Editing a minibinder against a DUF6980 domain-containing protein

Target, a DUF6980 domain-containing protein: MNCEQFKRSYNKFDGAANVIHWKDIETPEYASYSDHMQDCHACRDWFQTEQVKDWKIDASAYPCIHMAYHANYRCASHQDAWECPSSLIVYVDQYDEYGIPIRDGGTSYWKIDCCPWCGNALPQSKRELWLQKLRALGHDPMNHYDKIPAEYKSAKWYKDNHFPDLRLV

Starting minibinder: SKFRHAMKVFALLKVALHMFKKGEDITELAEKLAKVSPSVSAEELLSKKTVEEVKKYVSEAIEKLRHVLFQ

Predicted structure:
Amino acid sequence: MNCEQFKRSYNKFDGAANVIHWKDIETPEYASYSDHMQDCHACRDWFQTEQVKDWKIDASAYPCIHMAYHANYRCASHQDAWECPSSLIVYVDQYDEYGIPIRDGGTSYWKIDCCPWCGNALPQSKRELWLQKLRALGHDPMNHYDKIPAEYKSAKWYKDNHFPDLRLV
Amino acid sequence: SKFRHAMKVFALLKVALHMFKKGEDITELAEKLAKVSPSVSAEELLSKKTVEEVKKYVSEAIEKLRHVLFQ
């Protein structure tokens, strides 16, 4: 299967309006489609672009397609990235940073500075700026988080940085 | 290959949920799934009565495949 055949087969197997019989998955076409997905990085990126479009997520608001795809991936039974074990990336809008979740039962994560798939730079964390601004306003967020202005508990405190709002933490 | 197999099982699980939502009989598909995936019991899947129960079962089975599918 070549790249153009793969893209035609996508509408049949993984398109938003697809209604396939399960026996179509047992065909040489589906096997060849699966092999191409494994072997072709360009078509895997294209696949993620189409999936993100089907989710109605603006991929241009993200550093790369891998962040748009993985930060918005949800399994069928979980809508919160922290509750979904299949979510490989979390976006923490409060500090404008991306992380790899640590599956310890909480919301711990390893902050990342570049995409693990393409190497593109991710936003510089705003955590230090967040702390500086709150202290300049007379707050002590490390000891009195519940008393900080509500806008500092989300992206609202820097509102000029537009990533899709994933305020699920 | 492990990837080809994981793609197949993932696709079959998505179709099973879709068929169940439409009120279609999933017996044959559930039996097929149990033959190709040790993570699926046809008896357990067919015991589910609501869309939410099937959705949870399917999602748990899919999560066991993510490490192969999302390299």

The site on the target had two main parts. Binder helix 1 lay along a mostly helical surface where target W22, I25, Y30 and M37 offered nonpolar packing beside the acidic D14, E26 and D35, and binder helix 2 also reached target W22 and E26. Binder helix 4 covered the other part, around target Y69, H70 and Y73 and the loop carrying P85 and S86. All structures and effects described here came from computation, and none was measured in an experiment. Each step edited the best design so far, called the reference, and was compared with it.

Step 1 was K14R+E63R+R66L. Binder K14 had formed a salt bridge with target D14, E63 had rested on target P85, and R66 had touched target Y73, S86 and L88, hydrogen bonding to the S86 backbone. Predicted affinity was far lower, and the variant could not be placed reliably on the target. Leucine cannot supply that hydrogen bond, though any of the edits could have been responsible.

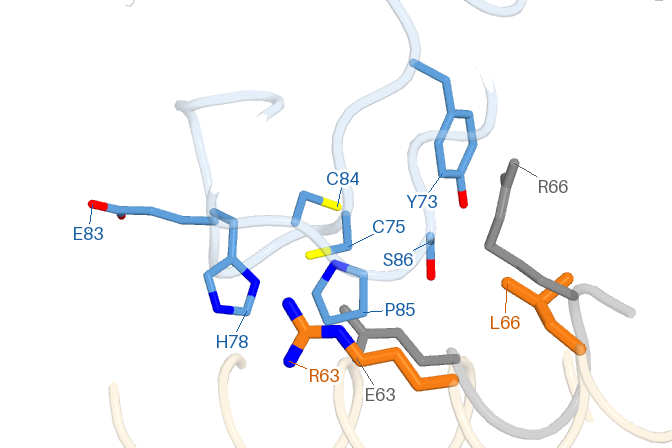
R66L and E63R laid onto the earlier pose, with old side chains gray, new ones orange and target residues, including Y73, P85 and S86, blue. Here and below, any dashes link polar atoms that lie close in one sampled model; some don't hold up in repeat predictions, and the text doesn't count them.

Step 2, L69D, changed a helix 4 residue whose backbone hydrogen bonded to target R44. The result was a much poorer predicted binder with no dependable binding mode. A backbone bond does not itself require leucine, so aspartate may have disturbed the helix or its packing.

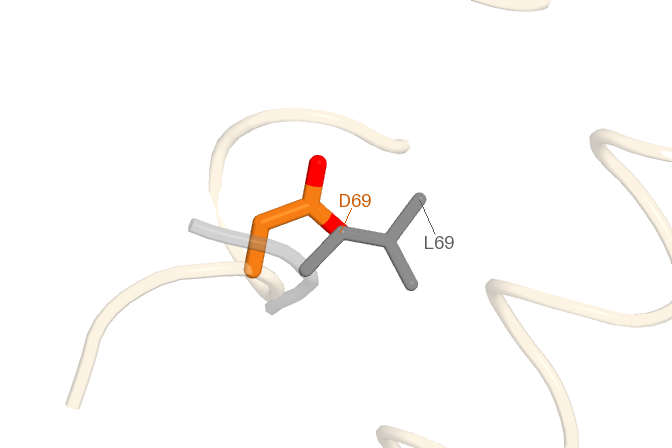
L69D, with no target residue near enough to be drawn.

In step 3, L29F replaced a helix 2 leucine that lay against target W22. The edit was expected to reduce affinity sharply, and the complex became uncertain. The larger, stiffer ring probably did not fit beside the tryptophan.

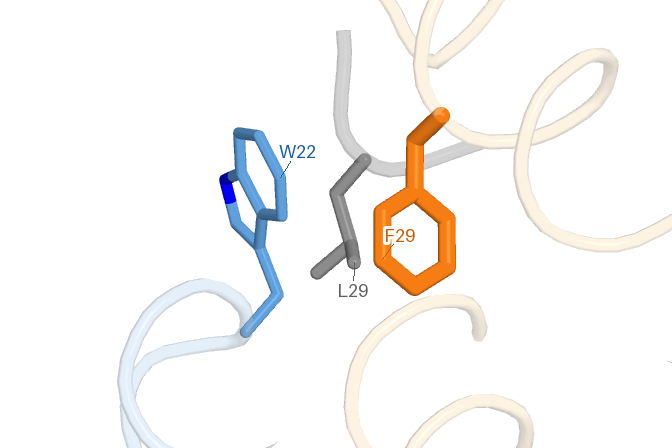
L29F beside target W22.

Step 4 combined E28H+L29D+R66Y. Binder E28 and L29 had both touched target W22, while R66 had bonded to the backbone of target S86. Predicted affinity fell steeply, leaving no trustworthy contacts. A charge in place of a packing leucine was a plausible cause, but was not tested alone.

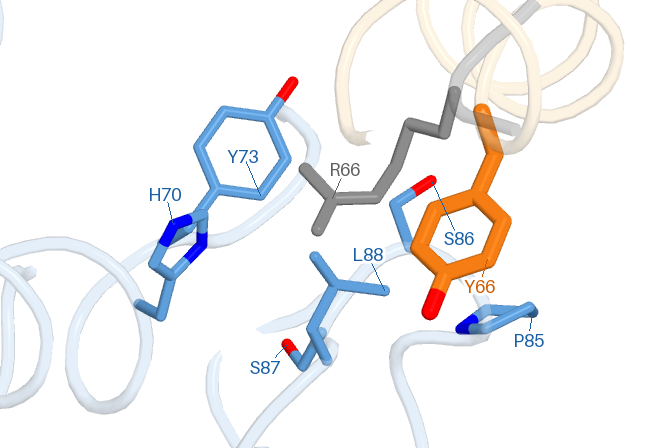
R66Y near target Y73, S86 and L88.

Step 5 made M7N+K22L+K32R. Binder M7 had nestled among target Y30, Y33, S34 and M37, K22 had no steady partner, and K32 had touched target W22 and paired with target E26. This was a poorer predicted binder, and its placement was unclear. Short, polar asparagine may have filled the methionine's space badly, although the other edits could have contributed.

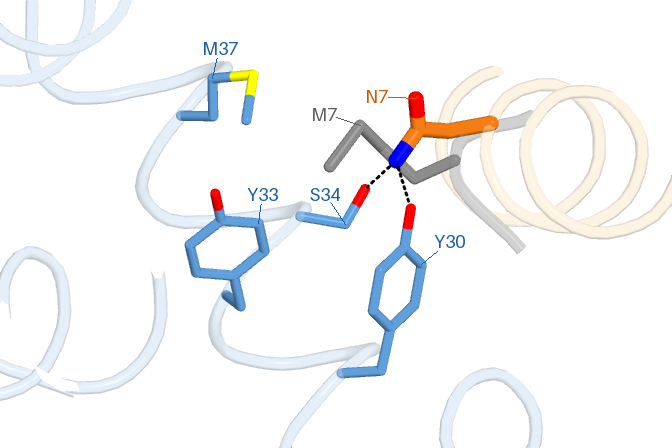
M7N among target Y30, Y33, S34 and M37.

Step 6, A11L, enlarged a helix 1 alanine facing target I25 and Y30. It was expected to hurt greatly, and no convincing complex emerged. The helix probably sat too close to the target there to admit a leucine.

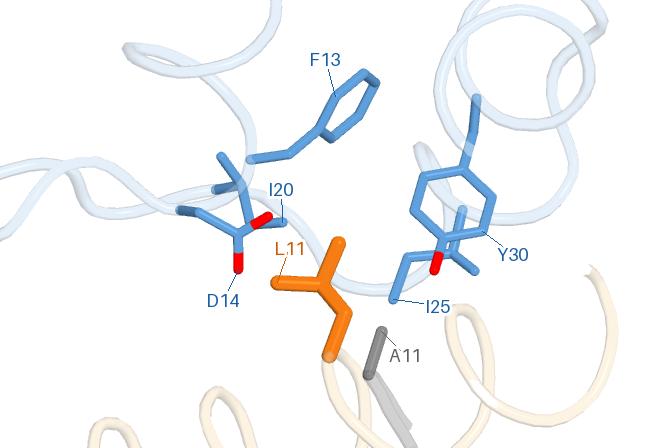
A11L with target I20, I25 and Y30.

Step 7 was E28A+F70M. Binder E28 had leaned on target W22, and F70 on target Y69, H70 and Y73. Predicted affinity was about unchanged, so the starting design remained the reference. A28 only grazed target W22, M70 met target L88, and binder Q71 moved its backbone hydrogen bond from target W117 to R44. Methionine's nonpolar contact may have compensated for the lost aromatic packing.

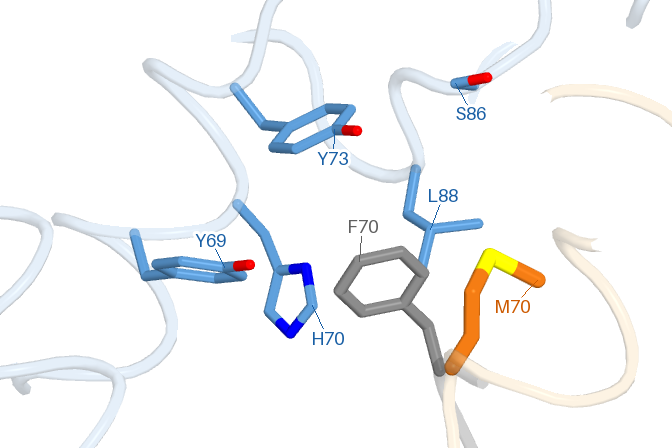
F70M near target Y69, H70, Y73 and L88.

In step 8, R4K altered the helix 1 arginine that touched target A31 and formed a salt bridge with target D35. Predicted affinity was much lower, with no reliable pose. Since the charge was preserved, arginine's reach or its broad hydrogen-bonding tip probably mattered.

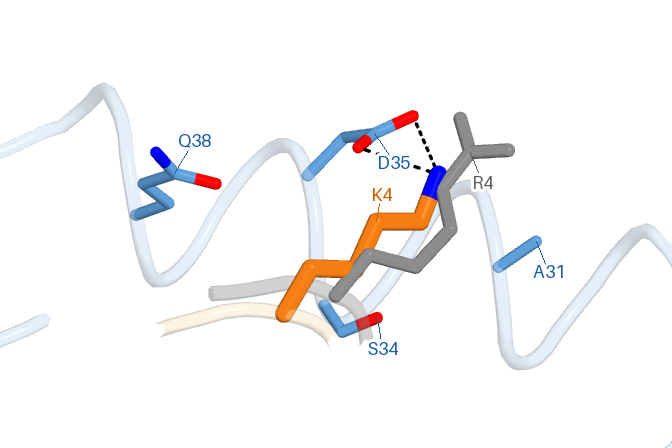
R4K beside target A31 and D35.

Step 9, E63H, exchanged the helix 4 glutamate resting on target P85. The edit was expected to enhance affinity greatly, and the variant became the reference. H63 still lay against target P85, and binder Q71 lost its backbone bond to target W117, so the contacts did not explain the gain. A largely neutral ring may suit the proline better than a carboxylate does.

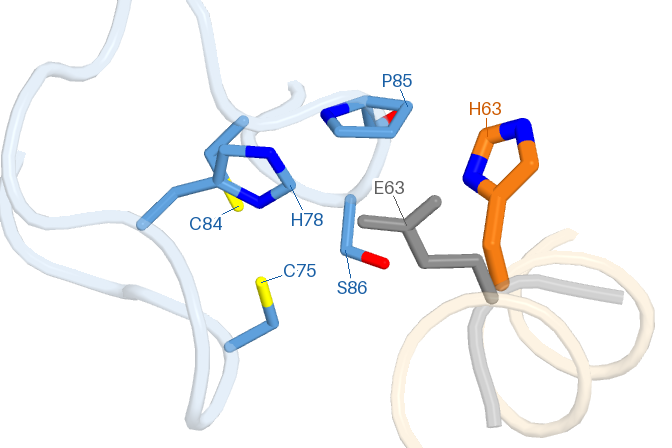
E63H with target C75, P85 and S86.

Step 10 added F10Y+K32R. Binder F10 had just brushed target Y73, and K32 had contacted target W22 and E26. This gave a better predicted binder, and both edits were carried forward. Y10 hydrogen bonded to target Y73, R32 kept the tryptophan contact and the salt bridge, and binder K8 lost a salt bridge it had made to target E26. Either the added hydroxyl or the arginine could have accounted for the gain.

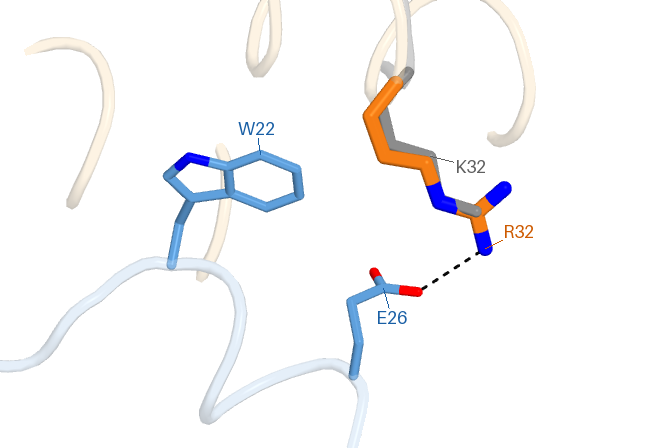
K32R beside target W22 and E26.

Step 11, S1K, changed the binder's first residue, which had lightly touched target D35 and Q38. Predicted affinity was lower. The lysine found no steady partner despite the nearby acid, and the contacts offered little explanation.

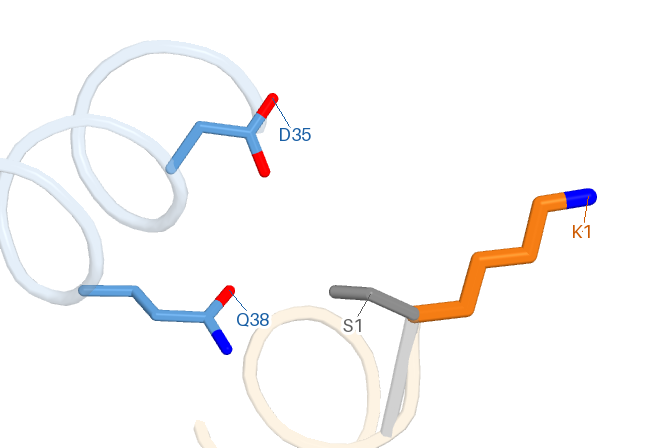
S1K near target D35 and Q38.

Step 12 restored starting residues with R32K+H63E. Binder R32 had engaged target W22 and E26, while H63 in this reference touched target C75 and P85 and hydrogen bonded to target S86. The pair was expected to reduce affinity strongly. K32 kept its salt bridge and E63 still bonded to target S86, but binder positions 59 and 63 lost target C75, and binder F3 and F70 also lost some packing. Together with step 9, this suggested that histidine offered more than a hydrogen bond.

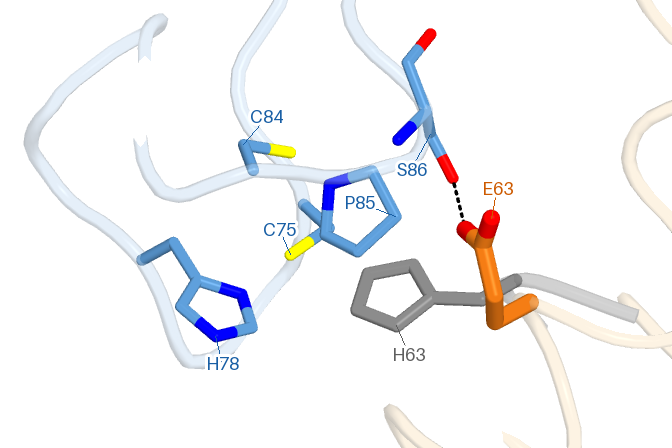
H63E with target C75, P85 and S86.

Step 13 was R4Y+H63Y, replacing the binder's partners for target D35 and for target C75, P85 and S86, respectively. It produced a far poorer predicted binder. Y4 lay on target Y30 and A31 without a salt bridge, Y63 kept only target P85, and binder M7 and A11 lost some packing. Tyrosine apparently could not stand in for the polar interactions at one or both sites.

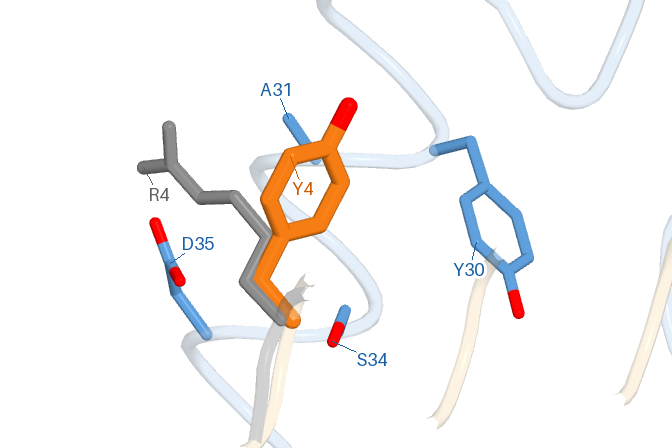
R4Y near target Y30, A31 and D35.

In step 14, R4D+R32Y replaced the arginines paired with target D35 and E26. Predicted affinity dropped far below the reference, and the binding mode was unresolved. Repulsion between binder D4 and target D35 was a likely contributor, though not isolated.

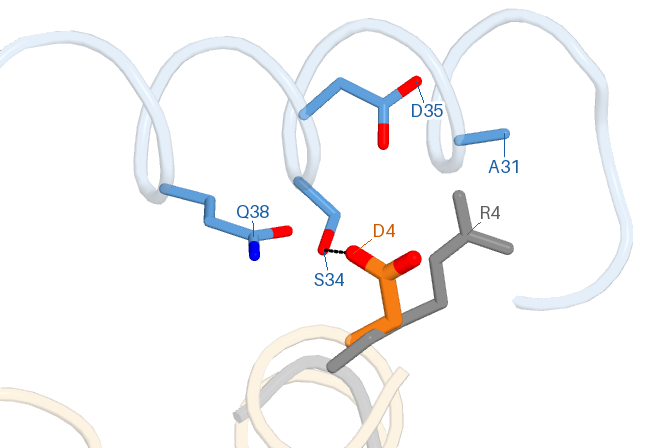
R4D beside target A31 and D35.

Step 15, A11Q, returned to the alanine against target I25 and Y30. It was expected to hurt severely, and the binder had no well-defined placement. With polar glutamine faring like nonpolar leucine, size was the likely problem.

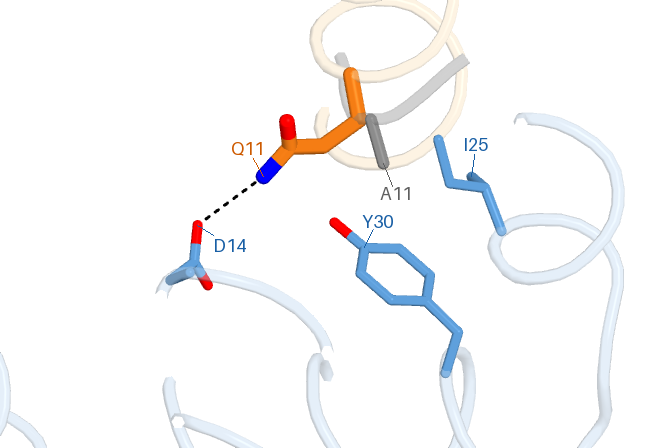
A11Q with target D14, I25 and Y30.

Step 16 made Y10R+H18K+V68I. Binder Y10 had hydrogen bonded to target Y73, H18 had grazed target V19, and V68 had no steady contact. Predicted affinity was higher, and this variant became the reference. R10, K18 and I68 only skimmed target D14, N18 and R44, respectively, while binder K14 lost its salt bridge to target D14 and Q71 a backbone bond to target R44. These contacts did not account for the improvement, and no single edit could be credited.

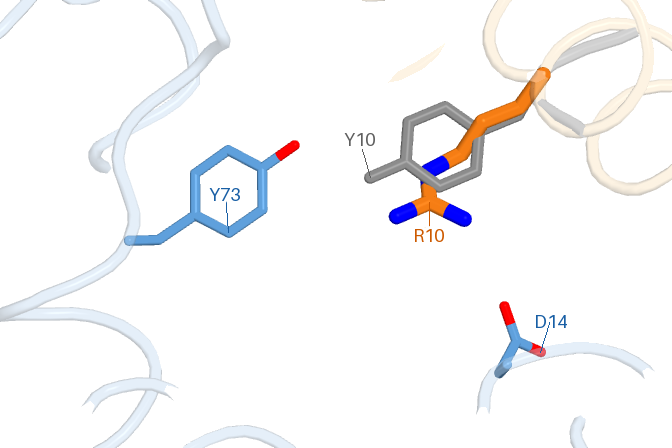
Y10R near target D14 and Y73.

Step 17 was H63R+R66L. Binder H63 had held target C75, P85 and S86, and R66 had lain along the latter two, bonding to the proline's backbone. The variant was a much poorer predicted binder. R63 shifted to target S86 and S87, L66 met target Y73, and binder S59 and L69 lost hydrogen bonds to target S77 and R44. Salt bridges gained from binder R10 and K14 to target D14 apparently could not offset the looser fit of helix 4.

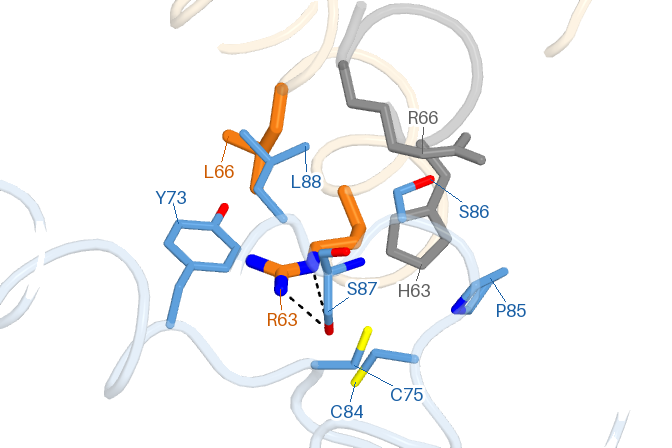
H63R and R66L among target Y73, P85, S86 and S87.

In step 18, K8P+F70Y changed a lysine lying on target I25 and the phenylalanine set against target Y69, H70, Y73 and L88. The edits were expected to reduce affinity greatly, and no credible pose remained. Proline probably disrupted helix 1, so the tyrosine could not be judged separately.

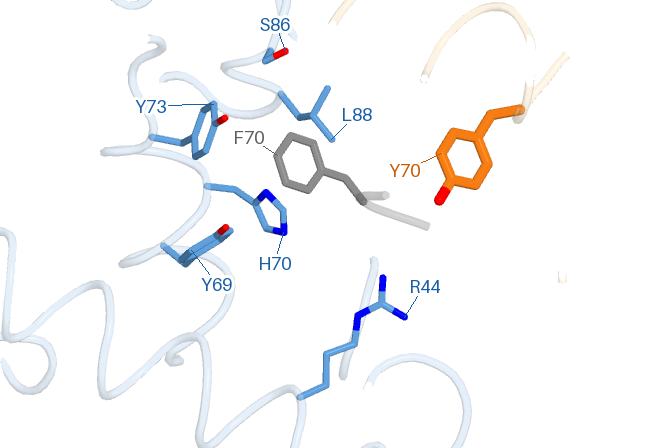
F70Y laid onto the earlier pose, near target Y69, H70, Y73 and L88.

Step 19 combined K18H+R32Y+H63E. Binder K18 had brushed target N18, R32 had paired with target E26, and H63 had contacted target C75, P85 and S86. Predicted affinity was far lower. H18 touched target V19, Y32 traded the salt bridge for a hydrogen bond, and E63 retained only target P85. Binder M19 also lost target W22, and E28 its salt bridge to target K23. Losing H63 probably contributed, given step 9.

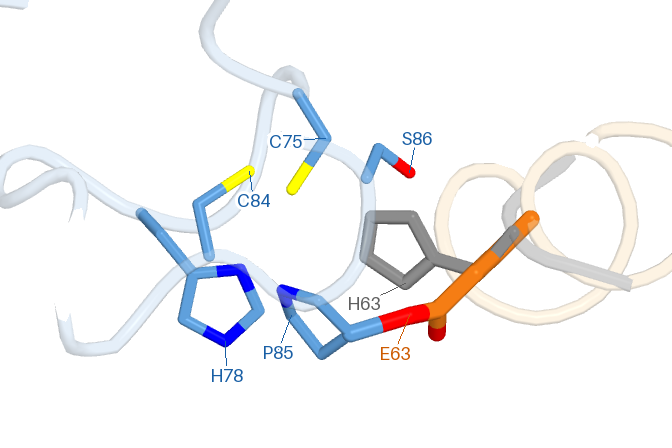
H63E beside target C75, H78, P85 and S86.

The best design came from step 16. It carried F10R+H18K+K32R+E63H+V68I and was a far better predicted binder than the start, with a confidently modelled interface.

Final sequence: SKFRHAMKVRALLKVALKMFKKGEDITELAERLAKVSPSVSAEELLSKKTVEEVKKYVSEAIHKLRHILFQ

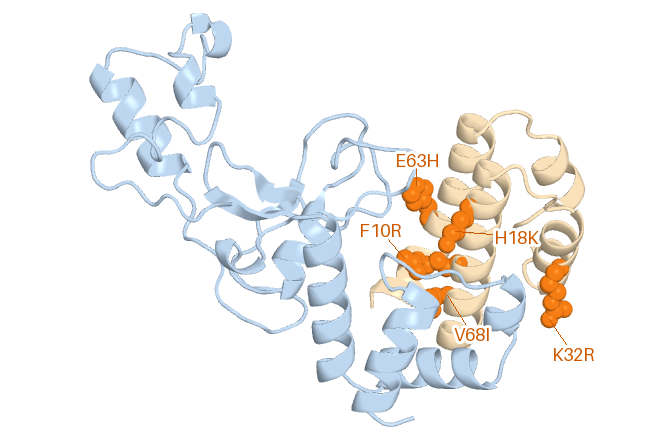
The final complex, with the target pale blue, the binder pale orange and side chains that differ from the start as orange spheres.

On binder helices 1 and 2, the predictions favored arginine at position 4 opposite target D35 and a small alanine at 11 against target I25 and Y30. Nonpolar binder L12, V15, M19 and L29 surrounded target W22, F3 and M7 covered the helix around target S34, and a basic residue at 32 paired with target E26. Several of these were never tested singly.

On binder helix 4, the clearest preference was histidine at 63 against target C75, P85 and S86, with binder S59 and R66 hydrogen bonding to the same loop. Binder position 70 carried phenylalanine against the target's aromatic residues, although methionine appeared tolerable. The predictions argued against larger side chains at binder position 11, phenylalanine at 29, acids at 63 or 69, lysine at 1, and replacing R4, even with lysine.